Minibinder design against a Crp/Fnr family transcriptional regulator

Target, from a Candidatus Competibacteraceae bacterium: MSQQDPLATISLFAELAVTERAALYERCLTQVVPKNAVLITEGDHADSLYLILSGAVKVYACDEDGKEVLLNMLGPGEYFGELAIIDEEPRSASVMAIQPCRLLIIKRQDFFACLQRNHTIAISLLQVLARRLRQQTDHTKNLVLLGVYQRVVKLLQELAEERDGVLVVSGVSQQQLADQVYASREMITLIMKELKAGGYIDADRKRIIIRKRLPAKW

Starting binder, 69 residues: GSKSSIIKILNKFSSSNNREAKAILKLLLFMAKDKDNPEEFKEAIEILASTFKDNPDFNKVLKELLEEL

Computed backbone of the complex, before any changes:
Amino acid sequence: MSQQDPLATISLFAELAVTERAALYERCLTQVVPKNAVLITEGDHADSLYLILSGAVKVYACDEDGKEVLLNMLGPGEYFGELAIIDEEPRSASVMAIQPCRLLIIKRQDFFACLQRNHTIAISLLQVLARRLRQQTDHTKNLVLLGVYQRVVKLLQELAEERDGVLVVSGVSQQQLADQVYASREMITLIMKELKAGGYIDADRKRIIIRKRLPAKW
Amino acid sequence: GSKSSIIKILNKFSSSNNREAKAILKLLLFMAKDKDNPEEFKEAIEILASTFKDNPDFNKVLKELLEEL
């Protein structure tokens, strides 16, 4: 089964007709590599992607200090190196065998010829890439909101004046808070809503009353 | 025509250094040039619009593309 139709074990190509997989396979190069072989070096020019028939690899990059950051581990039926041939940029990460591997190598031109005839594969790639992009975008929003919250808390504490045993912030609008902490009005509204819901503040049109010590983290 | 406008819109949106966004736009441009499969391109745009429905930067562009299709 797998020896006569090796691309059937690769999820990206499993739904191709047998004749299409056979034709693509005839264009592939087979490579057997030992443990610790470096298959892709970050920053190199790319013209091919790799399919794993057996073995395992690690995907990694170096941070600014030169330390390795593990990004992923991949095994049989999976593939790597596709991003650089799609967007035509240098390799975004390095890849090393962590076991002896049997690999198929597909050149960019053969990969895109297959996509031309089989748009279902392109849709599957788009779904994977879109989920990765959405996940990155959601992470960035969370980091920005956390920073804004800390700046809002610091500003409220600086503006607060004690009146009758309570801390009161007067004479500042949500737009003015947004301007001073370099954030959108929408972010301020969200933060103030949550602080009120948690019982930390009371607010009306004229003032903000701090009822409890504001949390250090959101 | 309309494919030229779609390609121009996609190219204007591909301004970032994000590798996944660039790859998505390259795949969309690749699919848009294939006149034999127009319904698959529309399906791809619909899937992306659903994926990014809560992201206004992408959602606006993707909805505009769907209205041209």
């Amino acid at each position: 089964m797998s020896q006569q139709d090796p691309l059937a074990t690769i999820s990206l190509f499993a739904e191709l007709a047998v004749t299409e997989r056979a034709a693509l396979y005839e264009r592939c190069l087979t490579q057997v590599v030992p443990k610790n072989a470096v298959l892709i070096t970050e920053g190199d020019h790319a013209d091919s992607l790799y399919l794993i028939l057996s073995g395992a690899v690690k995907v990694y990059a170096c941070d600014e200090d030169g330390k390795e950051v593990l990004l992923n581990m991949l095994g049989p039926g999976e593939y790597f190196g596709e991003l650089a041939i799609i967007d035509e940029e240098p390799r975004s990460a390095s890849v090393m065998a962590i076991q002896p591997c049997r690999l198929l190598i597909i050149k960019r031109q053969d990969f895109f010829a297959c996509l031309q005839r089989n748009h279902t594969i392109a849709i599957s790639l788009l779904q994977v890439l879109a989920r990765r992009l959405r996940q990155q975008t959601d992470h960035t929003k969370n980091l920005v909101l956390l920073g804004v919250y800390q700046r809002v808390v610091k500003l409220l504490q600086e503006l607060a004046e004690e009146r009758d045993g309570v801390l009161v912030v007067s004479g500042v609008s949500q737009q003015q808070l947004a301007d001073q902490v370099y954030a959108s009005r929408e972010m301020i509204t969200l933060i103030m809503k949550e602080l009120k819901a948690g019982g930390y503040i009371d607010a009306d049109r004229k003032r903000i009353i701090i009822r409890k010590r504001l949390p250090a983290k959101w | 025509g309309s494919k030229s406008s779609i390609i121009k819109i996609l190219n204007k949106f591909s301004s970032s250094n994000n590798r996944e966004a660039k790859a998505i736009l390259k795949l969309l441009l690749f699919m848009a040039k294939d006149k034999d499969n127009p319904e698959e391109f529309k399906e791809a745009i619909e899937i992306l619009a659903s994926t990014f429905k809560d992201n206004p930067d992408f959602n606006k562009v993707l909805k505009e593309l769907l209205e041209e299709l």

The site is a mostly helical face of the target. Ile86, Phe112, Leu115, Ala122, Leu125, Leu126, Leu129, Ala130 and Leu133 form a nonpolar surface, bordered by His119, Arg134, Gln136 and an acidic stretch of Asp87, Glu88 and Glu89. The binder lays its second helix across this surface, supported by its third helix and nearby loops.

All structures and outcomes here are computed, and none comes from an assay. Each trial edits the incumbent, the best binder so far, and is compared with it.

1. Phe30→Tyr/Thr51→Gln. Phe30, in the binder's second helix, rests against target Phe112, Leu115 and Gln116; Thr51, in the third, meets target Ala130. The design ranks level with the start, which remains the incumbent. Tyrosine keeps the same partners, suggesting room for its hydroxyl, while glutamine trades the Ala130 contact for a backbone hydrogen bond with target Arg134.

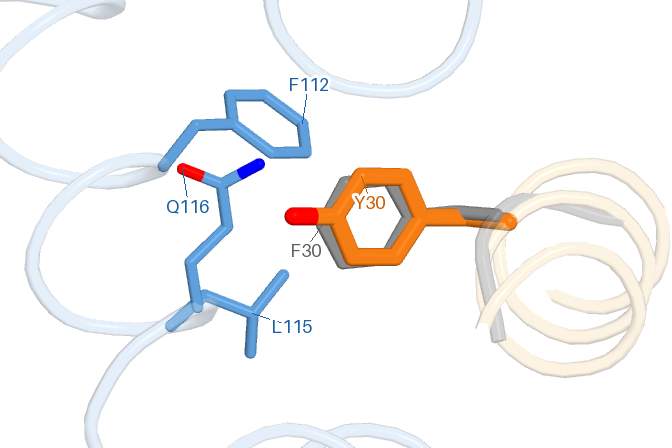
Phe30→Tyr beside target Phe112, Leu115 and Gln116, with the old binder laid onto the new pose, the old side chain gray, the new one orange and target residues blue. Only one of the repeated predictions is pictured each time, with dashes for its possible hydrogen bonds; the text counts only contacts that most of the models share.

2. Ala23→Tyr/Leu27→Phe. Both second-helix residues touch target Ile86, and Leu27 also reaches target Leu125 and Leu126. The pair is predicted to be severely damaging and is dropped. The binder can no longer be placed reliably. Two added rings may overcrowd the surface around Ile86, though no contacts are available to confirm this.

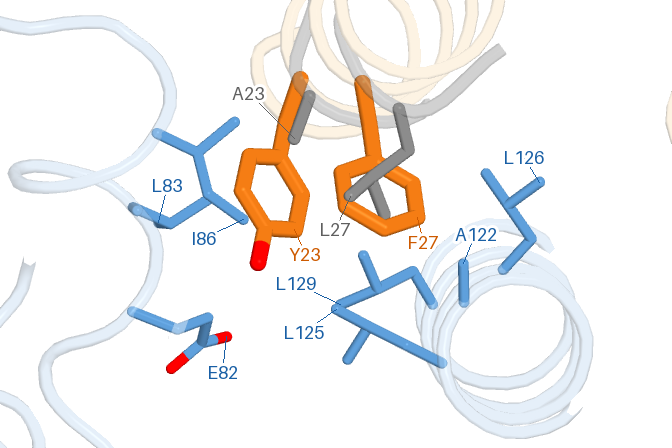
Ala23→Tyr/Leu27→Phe with target Leu83, Ile86, Leu125, Leu126 and Leu129.

3. Ala23→Gln/Met31→Glu/Glu40→Tyr/Phe52→Arg. Ala23 faces target Ile86, Met31 covers target His119 and Ala122, and third-helix Glu40 hydrogen-bonds to that histidine. Loop residue Phe52 lies on target Ala130, Leu133 and Arg134. The design ranks far lower and is discarded. Its position on the target is uncertain; putting polar or charged groups at three nonpolar contacts is a plausible cause.

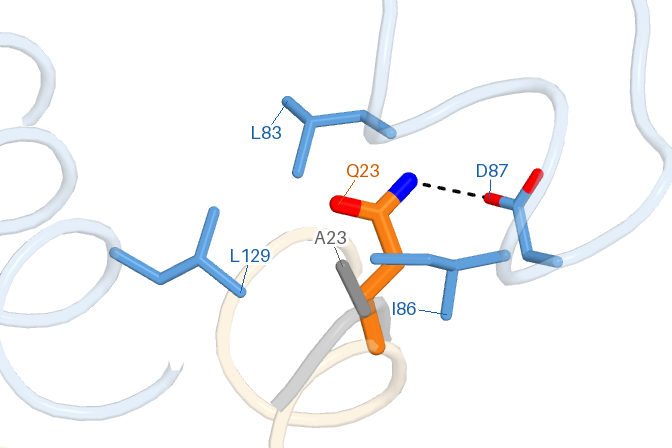
Ala23→Gln with target Leu83, Ile86, Asp87 and Leu129.

4. Leu27→Phe/Phe52→Leu. Leu27 sits among target Ile86, Leu125 and Leu126, and Phe52 on target Ala130, Leu133 and Arg134. The swap is predicted to be tolerated, without displacing the incumbent. Phe27 leaves Ile86 and adds target Phe112, Leu115 and Ala122, while Leu52 keeps the ring's partners. Since phenylalanine can fit at 27, Tyr23 becomes the likelier culprit in trial 2.

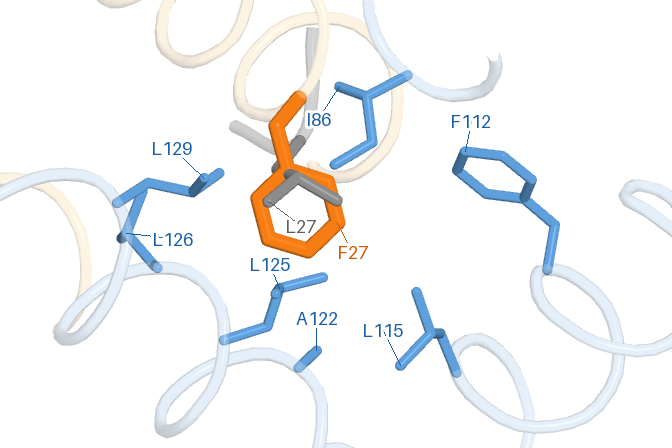
Leu27→Phe among target Ile86, Phe112, Leu115, Ala122, Leu125 and Leu126.

5. Phe30→Ile/Glu40→Asp. Phe30 contacts target Phe112, Leu115 and Gln116, and Glu40 hydrogen-bonds to target His119. The predicted effect is positive, and this becomes the incumbent. Ile30 only grazes target Leu115 and His119, and Asp40 preserves the hydrogen bond. Binder Leu27 gains target Ala122 and binder Met31 gains target Ile123, so the smaller side chains may let the helix settle closer. Neither edit is tested alone.

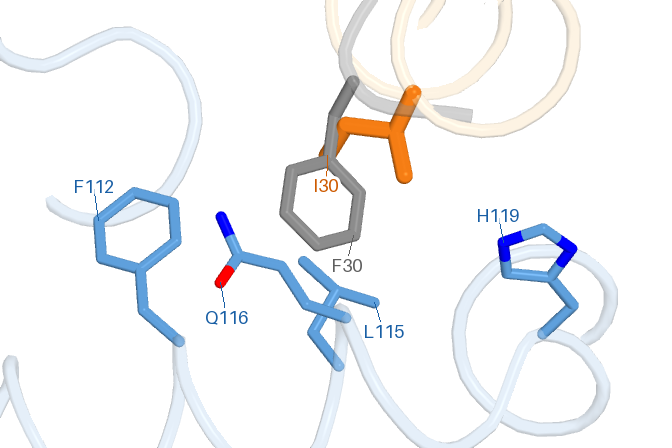
Phe30→Ile beside target Phe112, Leu115, Gln116 and His119.

6. Lys22→Arg/Lys53→Pro. Second-helix Lys22 forms a salt bridge with target Glu89; Lys53, in a loop, has no lasting target contact. The result is inferior by the score and is set aside. Arginine keeps the bridge and proline stays clear of the target, but the contacts just gained with target Ala122 and Ile123 disappear. The edited residues' own contacts do not explain the decline.

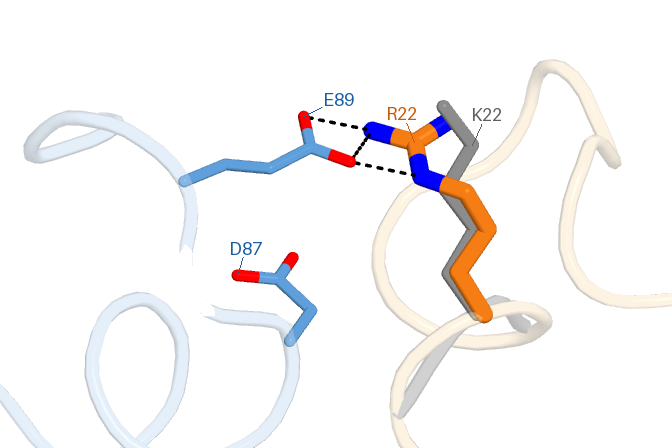
Lys22→Arg near target Asp87 and Glu89.

7. Ile24→Phe/Phe52→Trp. Ile24, in the second helix, meets target Leu129 and Ala130, and Phe52 meets target Ala130, Leu133 and Arg134. These edits are predicted to diminish binding sharply, so the incumbent stays. Phe24 shifts from Ala130 to target Leu126, Trp52 loses Arg134, and binder Leu27 loses target Ala122. Two larger rings around Ala130 may prop the interface apart.

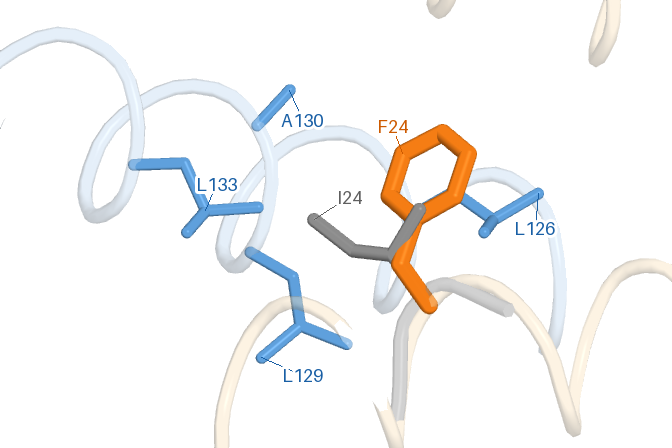
Ile24→Phe with target Leu126, Leu129, Ala130 and Leu133.

8. Leu27→Ile/Ile47→Met/Phe52→Val/Lys53→Pro. Leu27 touches target Ile86, Ala122, Leu125 and Leu126, and third-helix Ile47 touches target Leu126 and Gln127. Phe52 spans target Ala130, Leu133 and Arg134, while Lys53 has no regular partner. This combination ranks higher, and all four edits carry forward. Ile27 and Met47 retain their partners, Val52 gives up Arg134, and Pro53 stays off the target. The contacts show no clear gain; better shape matching or a stiffer loop is possible, although Pro53 also appears in the lower-ranked trial 6.

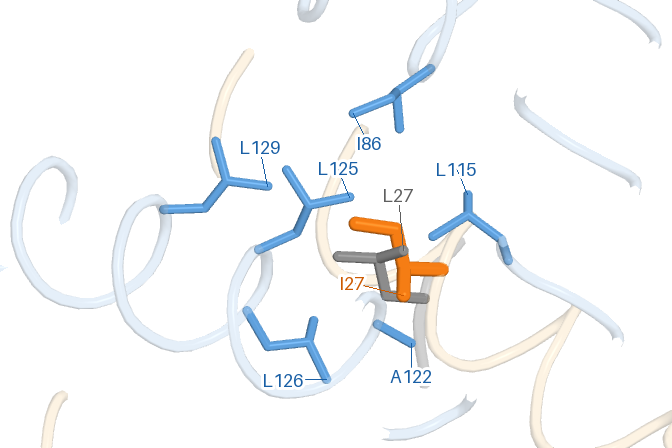
Leu27→Ile among target Ile86, Ala122, Leu125 and Leu126.

9. Ile27→Val/Val52→Ile. Ile27 contacts target Ile86, Ala122, Leu125 and Leu126, and Val52 contacts target Ala130 and Leu133. The predicted effect is neutral, and neither edit is kept. Val27 loses Ile86 and Leu125, while Ile52 reaches target Arg134. The changes may offset each other, or both positions may simply accept several aliphatic sizes.

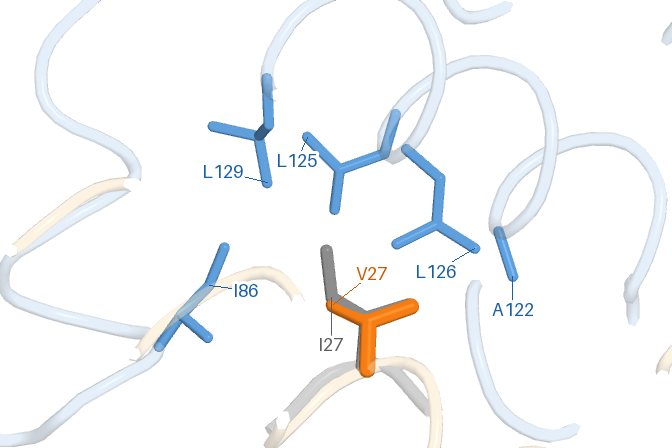
Ile27→Val with target Ile86, Ala122, Leu125 and Leu126.

10. Asn18→Gln/Glu20→Pro. Loop residue Asn18 and second-helix Glu20 both hydrogen-bond to target Gln136, and Glu20 also lies against target Arg132 and Leu133. The design ranks lower and is dropped. Gln18 only brushes Gln136, and Pro20 touches all three residues but has no polar side chain. Losing the hydrogen bonds probably outweighs the extra nonpolar contact nearby.

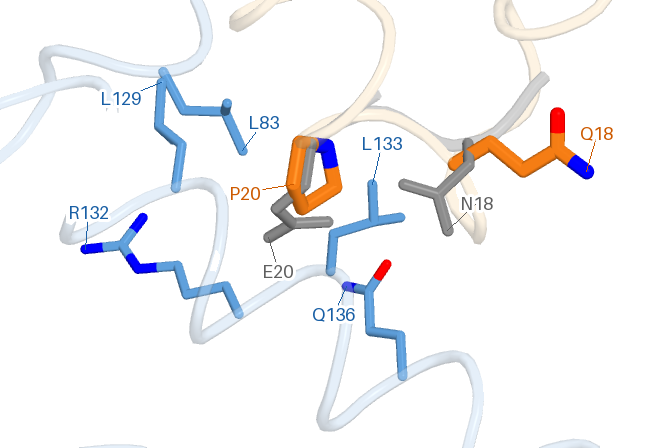
Asn18→Gln/Glu20→Pro near target Arg132, Leu133 and Gln136.

11. Asn18→Lys/Leu28→Phe/Asp40→Met/Leu48→Phe. Asn18 hydrogen-bonds to target Gln136 and Asp40 to target His119. Second-helix Leu28 and third-helix Leu48 skim target Leu126, the latter also Ala130. The predicted effect is strongly negative, and the incumbent stands. Phe28 and Phe48 press on Leu126 and Ala130 respectively, but Lys18 leaves the target and Met40 touches His119 without bonding. The lost polar contacts are a likely cost, and the rings may also crowd the binder's core.

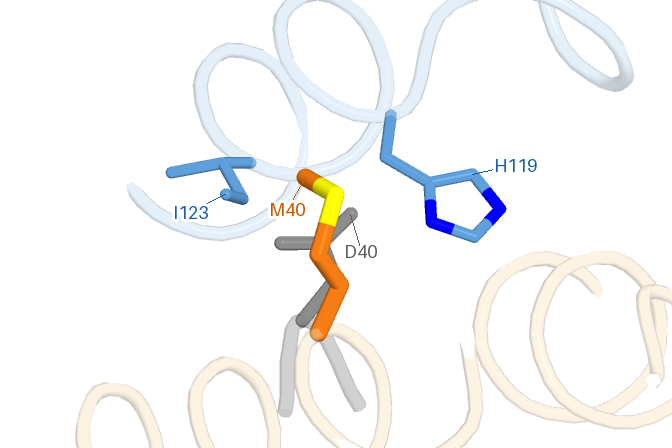
Asp40→Met beside target His119 and Ile123.

12. Glu20→Lys/Ala21→Asn/Glu43→Pro/Val52→Ala. Glu20 engages target Arg132, Leu133 and Gln136, and neighboring Ala21 grazes Leu133. Third-helix Glu43 grazes target Ile123, and Val52 covers target Ala130 and Leu133. By the score the design is far inferior, and it is discarded. Lys20 and Asn21 keep the old contacts, Pro43 and Ala52 lose theirs, and binder Asn18 loses its bond to Gln136. Plausible costs include a positive charge beside Arg132, a proline within a helix and too little side chain at 52.

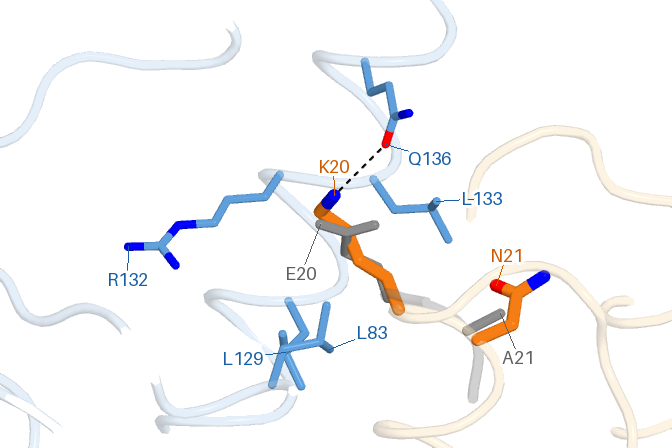
Glu20→Lys/Ala21→Asn near target Arg132, Leu133 and Gln136.

13. Arg19→Tyr/Met31→Leu/Asp34→Gln/Glu43→Met. Second-helix Arg19 forms a salt bridge with target Asp87, hydrogen-bonds to the target's Pro90 backbone and touches its Leu83, Glu89 and Ser92. Met31 covers target His119, Ala122 and Ile123, loop residue Asp34 bonds to His119, and Glu43 skims Ile123. The set is predicted to diminish binding and is not kept. Tyr19 retains only Ser92, Leu31 and Met43 lose Ile123, and Gln34 bonds to the target's Gln116 backbone instead. Removing arginine from the acidic stretch is probably a major cost.

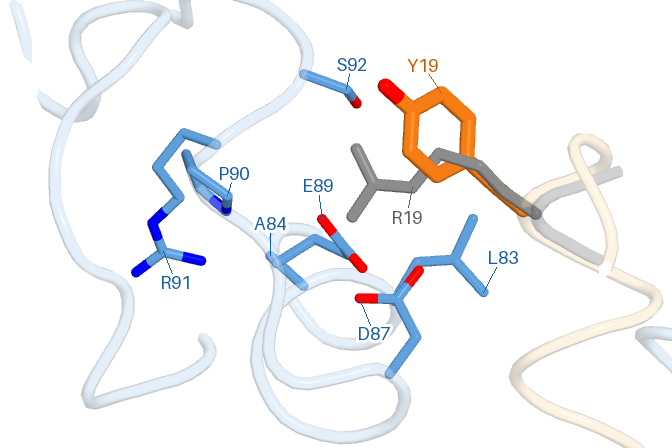
Arg19→Tyr with target Leu83, Asp87, Glu89, Pro90 and Ser92.

14. Arg19→Leu/Asn37→Ala/Asp40→Tyr/Val52→Tyr. Arg19 bonds to target Asp87 and Pro90, loop residue Asn37 brushes target His119, Asp40 bonds to that histidine, and Val52 rests on target Ala130 and Leu133. The design falls far below the incumbent in rank and is dropped. Leu19 touches only target Ser92, and Ala37 and Tyr40 lie against His119 without bonding. Tyr52 leaves Ala130 and hydrogen-bonds to target Thr137, apparently too little to replace the polar contacts lost at 19 and 40.

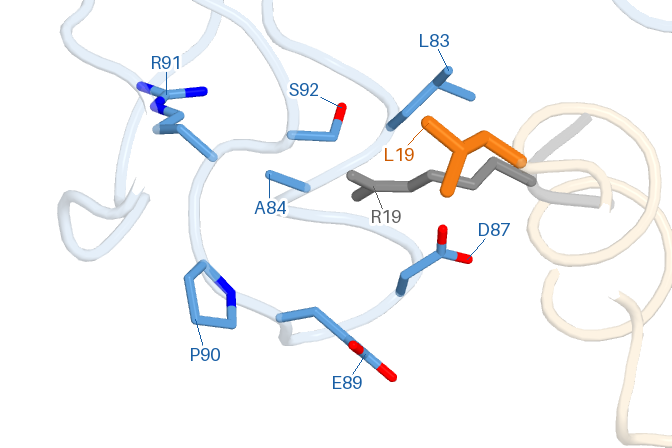
Arg19→Leu with target Leu83, Asp87, Glu89, Pro90 and Ser92.

15. Lys26→Arg/Thr51→Glu. Second-helix Lys26 touches target Ile86 and Asp87 and forms a salt bridge with target Glu88; Thr51 meets target Ala130. Both edits together are predicted to be tolerated, leaving the incumbent unchanged. Arg26 preserves the bridge, and Glu51 keeps Ala130 while adding a bridge to target Arg134. An ion pair at the edge may gain little because water already solvates both partners well.

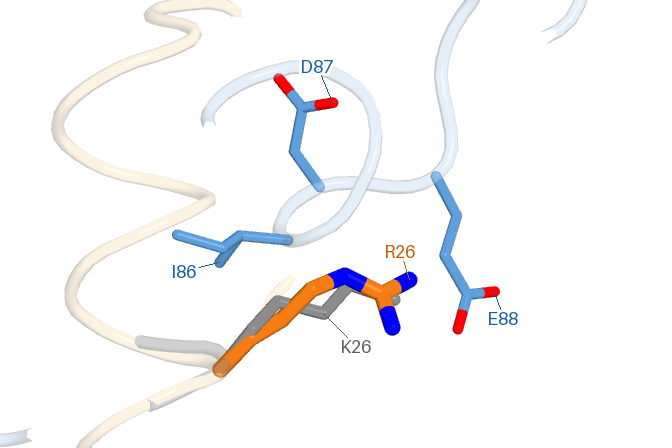
Lys26→Arg beside target Ile86, Asp87 and Glu88.

16. Ala21→Val/Lys35→Asp. Ala21 makes only glancing contact with target Leu133, and loop residue Lys35 has no consistent target partner. The pair is predicted to be advantageous and becomes the incumbent. Val21 rests properly on Leu133, and binder Leu28 closes on target Leu126. Fuller nonpolar coverage is the visible explanation, though Asp35, still off the target, could contribute through charge or loop shape.

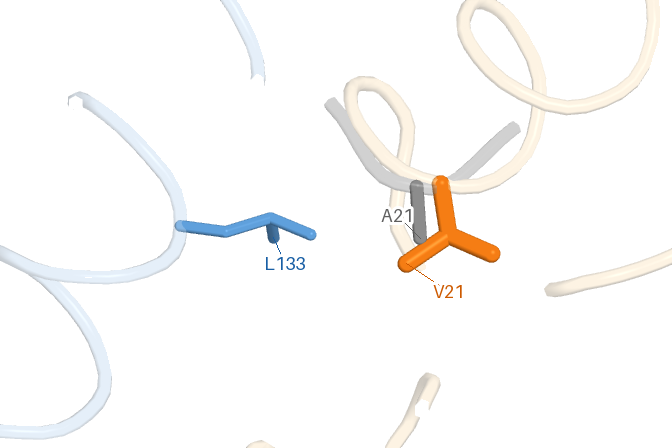
Ala21→Val beside target Leu133.

17. Glu20→Gln/Met31→Asp/Ala44→Leu/Leu48→Val. Glu20 bonds to target Gln136 and touches target Leu129, Arg132 and Leu133, while Met31 covers target His119 and Ala122. In the third helix, Ala44 and Leu48 skim target Leu126, the latter also Ala130. The edits are predicted to be highly damaging and are not kept. Gln20 loses the hydrogen bond and Leu129. Asp31 bonds to His119 but leaves Ala122, and binder Asp34 loses the histidine. Leu44 reaches target His119, Ile123 and Leu126, and Val48 meets Leu126. As in trial 3, an acid at 31 may suit this partly nonpolar spot poorly.

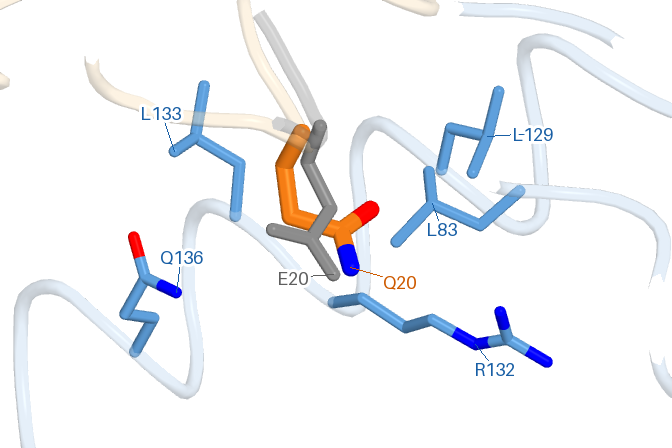
Glu20→Gln near target Leu129, Arg132, Leu133 and Gln136.

The best design is that of trial 16, which ranks far higher than the start and has a confidently predicted interface. It carries Ala21→Val/Leu27→Ile/Phe30→Ile/Lys35→Asp/Glu40→Asp/Ile47→Met/Phe52→Val/Lys53→Pro.

Final binder: GSKSSIIKILNKFSSSNNREVKAILKILLIMAKDDDNPEDFKEAIEMLASTVPDNPDFNKVLKELLEEL

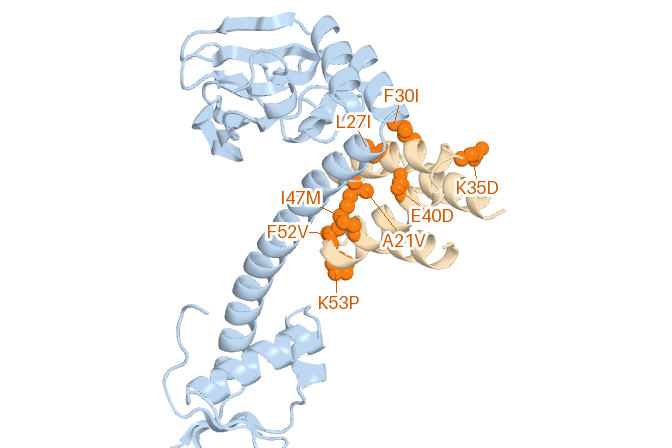
The whole final complex, with the target pale blue, the binder pale orange and side chains that differ from the start as orange spheres.

The predictions favor moderately sized aliphatic side chains over the target's nonpolar face. Binder Ile24, Ile27 and Met47 gather around target Leu126, Val21 and Val52 cover target Leu133, and Ile30 and Met31 cover the end near target Phe112 and Ala122. Binder position 23 appears best left small against target Ile86.

At the borders, they favor binder Arg19 against target Asp87 and Pro90, with basic residues at 22 and 26 for target Glu89 and Glu88. Binder Asn18 and Glu20 supply hydrogen bonds to target Gln136, and Asp34 and Asp40 do so for target His119.

Designs rank lower when they give up those polar contacts, enlarge binder position 23, put an acid at 31, or place alanine, arginine, tyrosine or tryptophan at 52. Aromatic rings are accepted at 27 and 30, but neither they nor an added salt bridge to target Arg134 bring a predicted gain. Every trial combines edits, so these preferences for single positions remain inferences.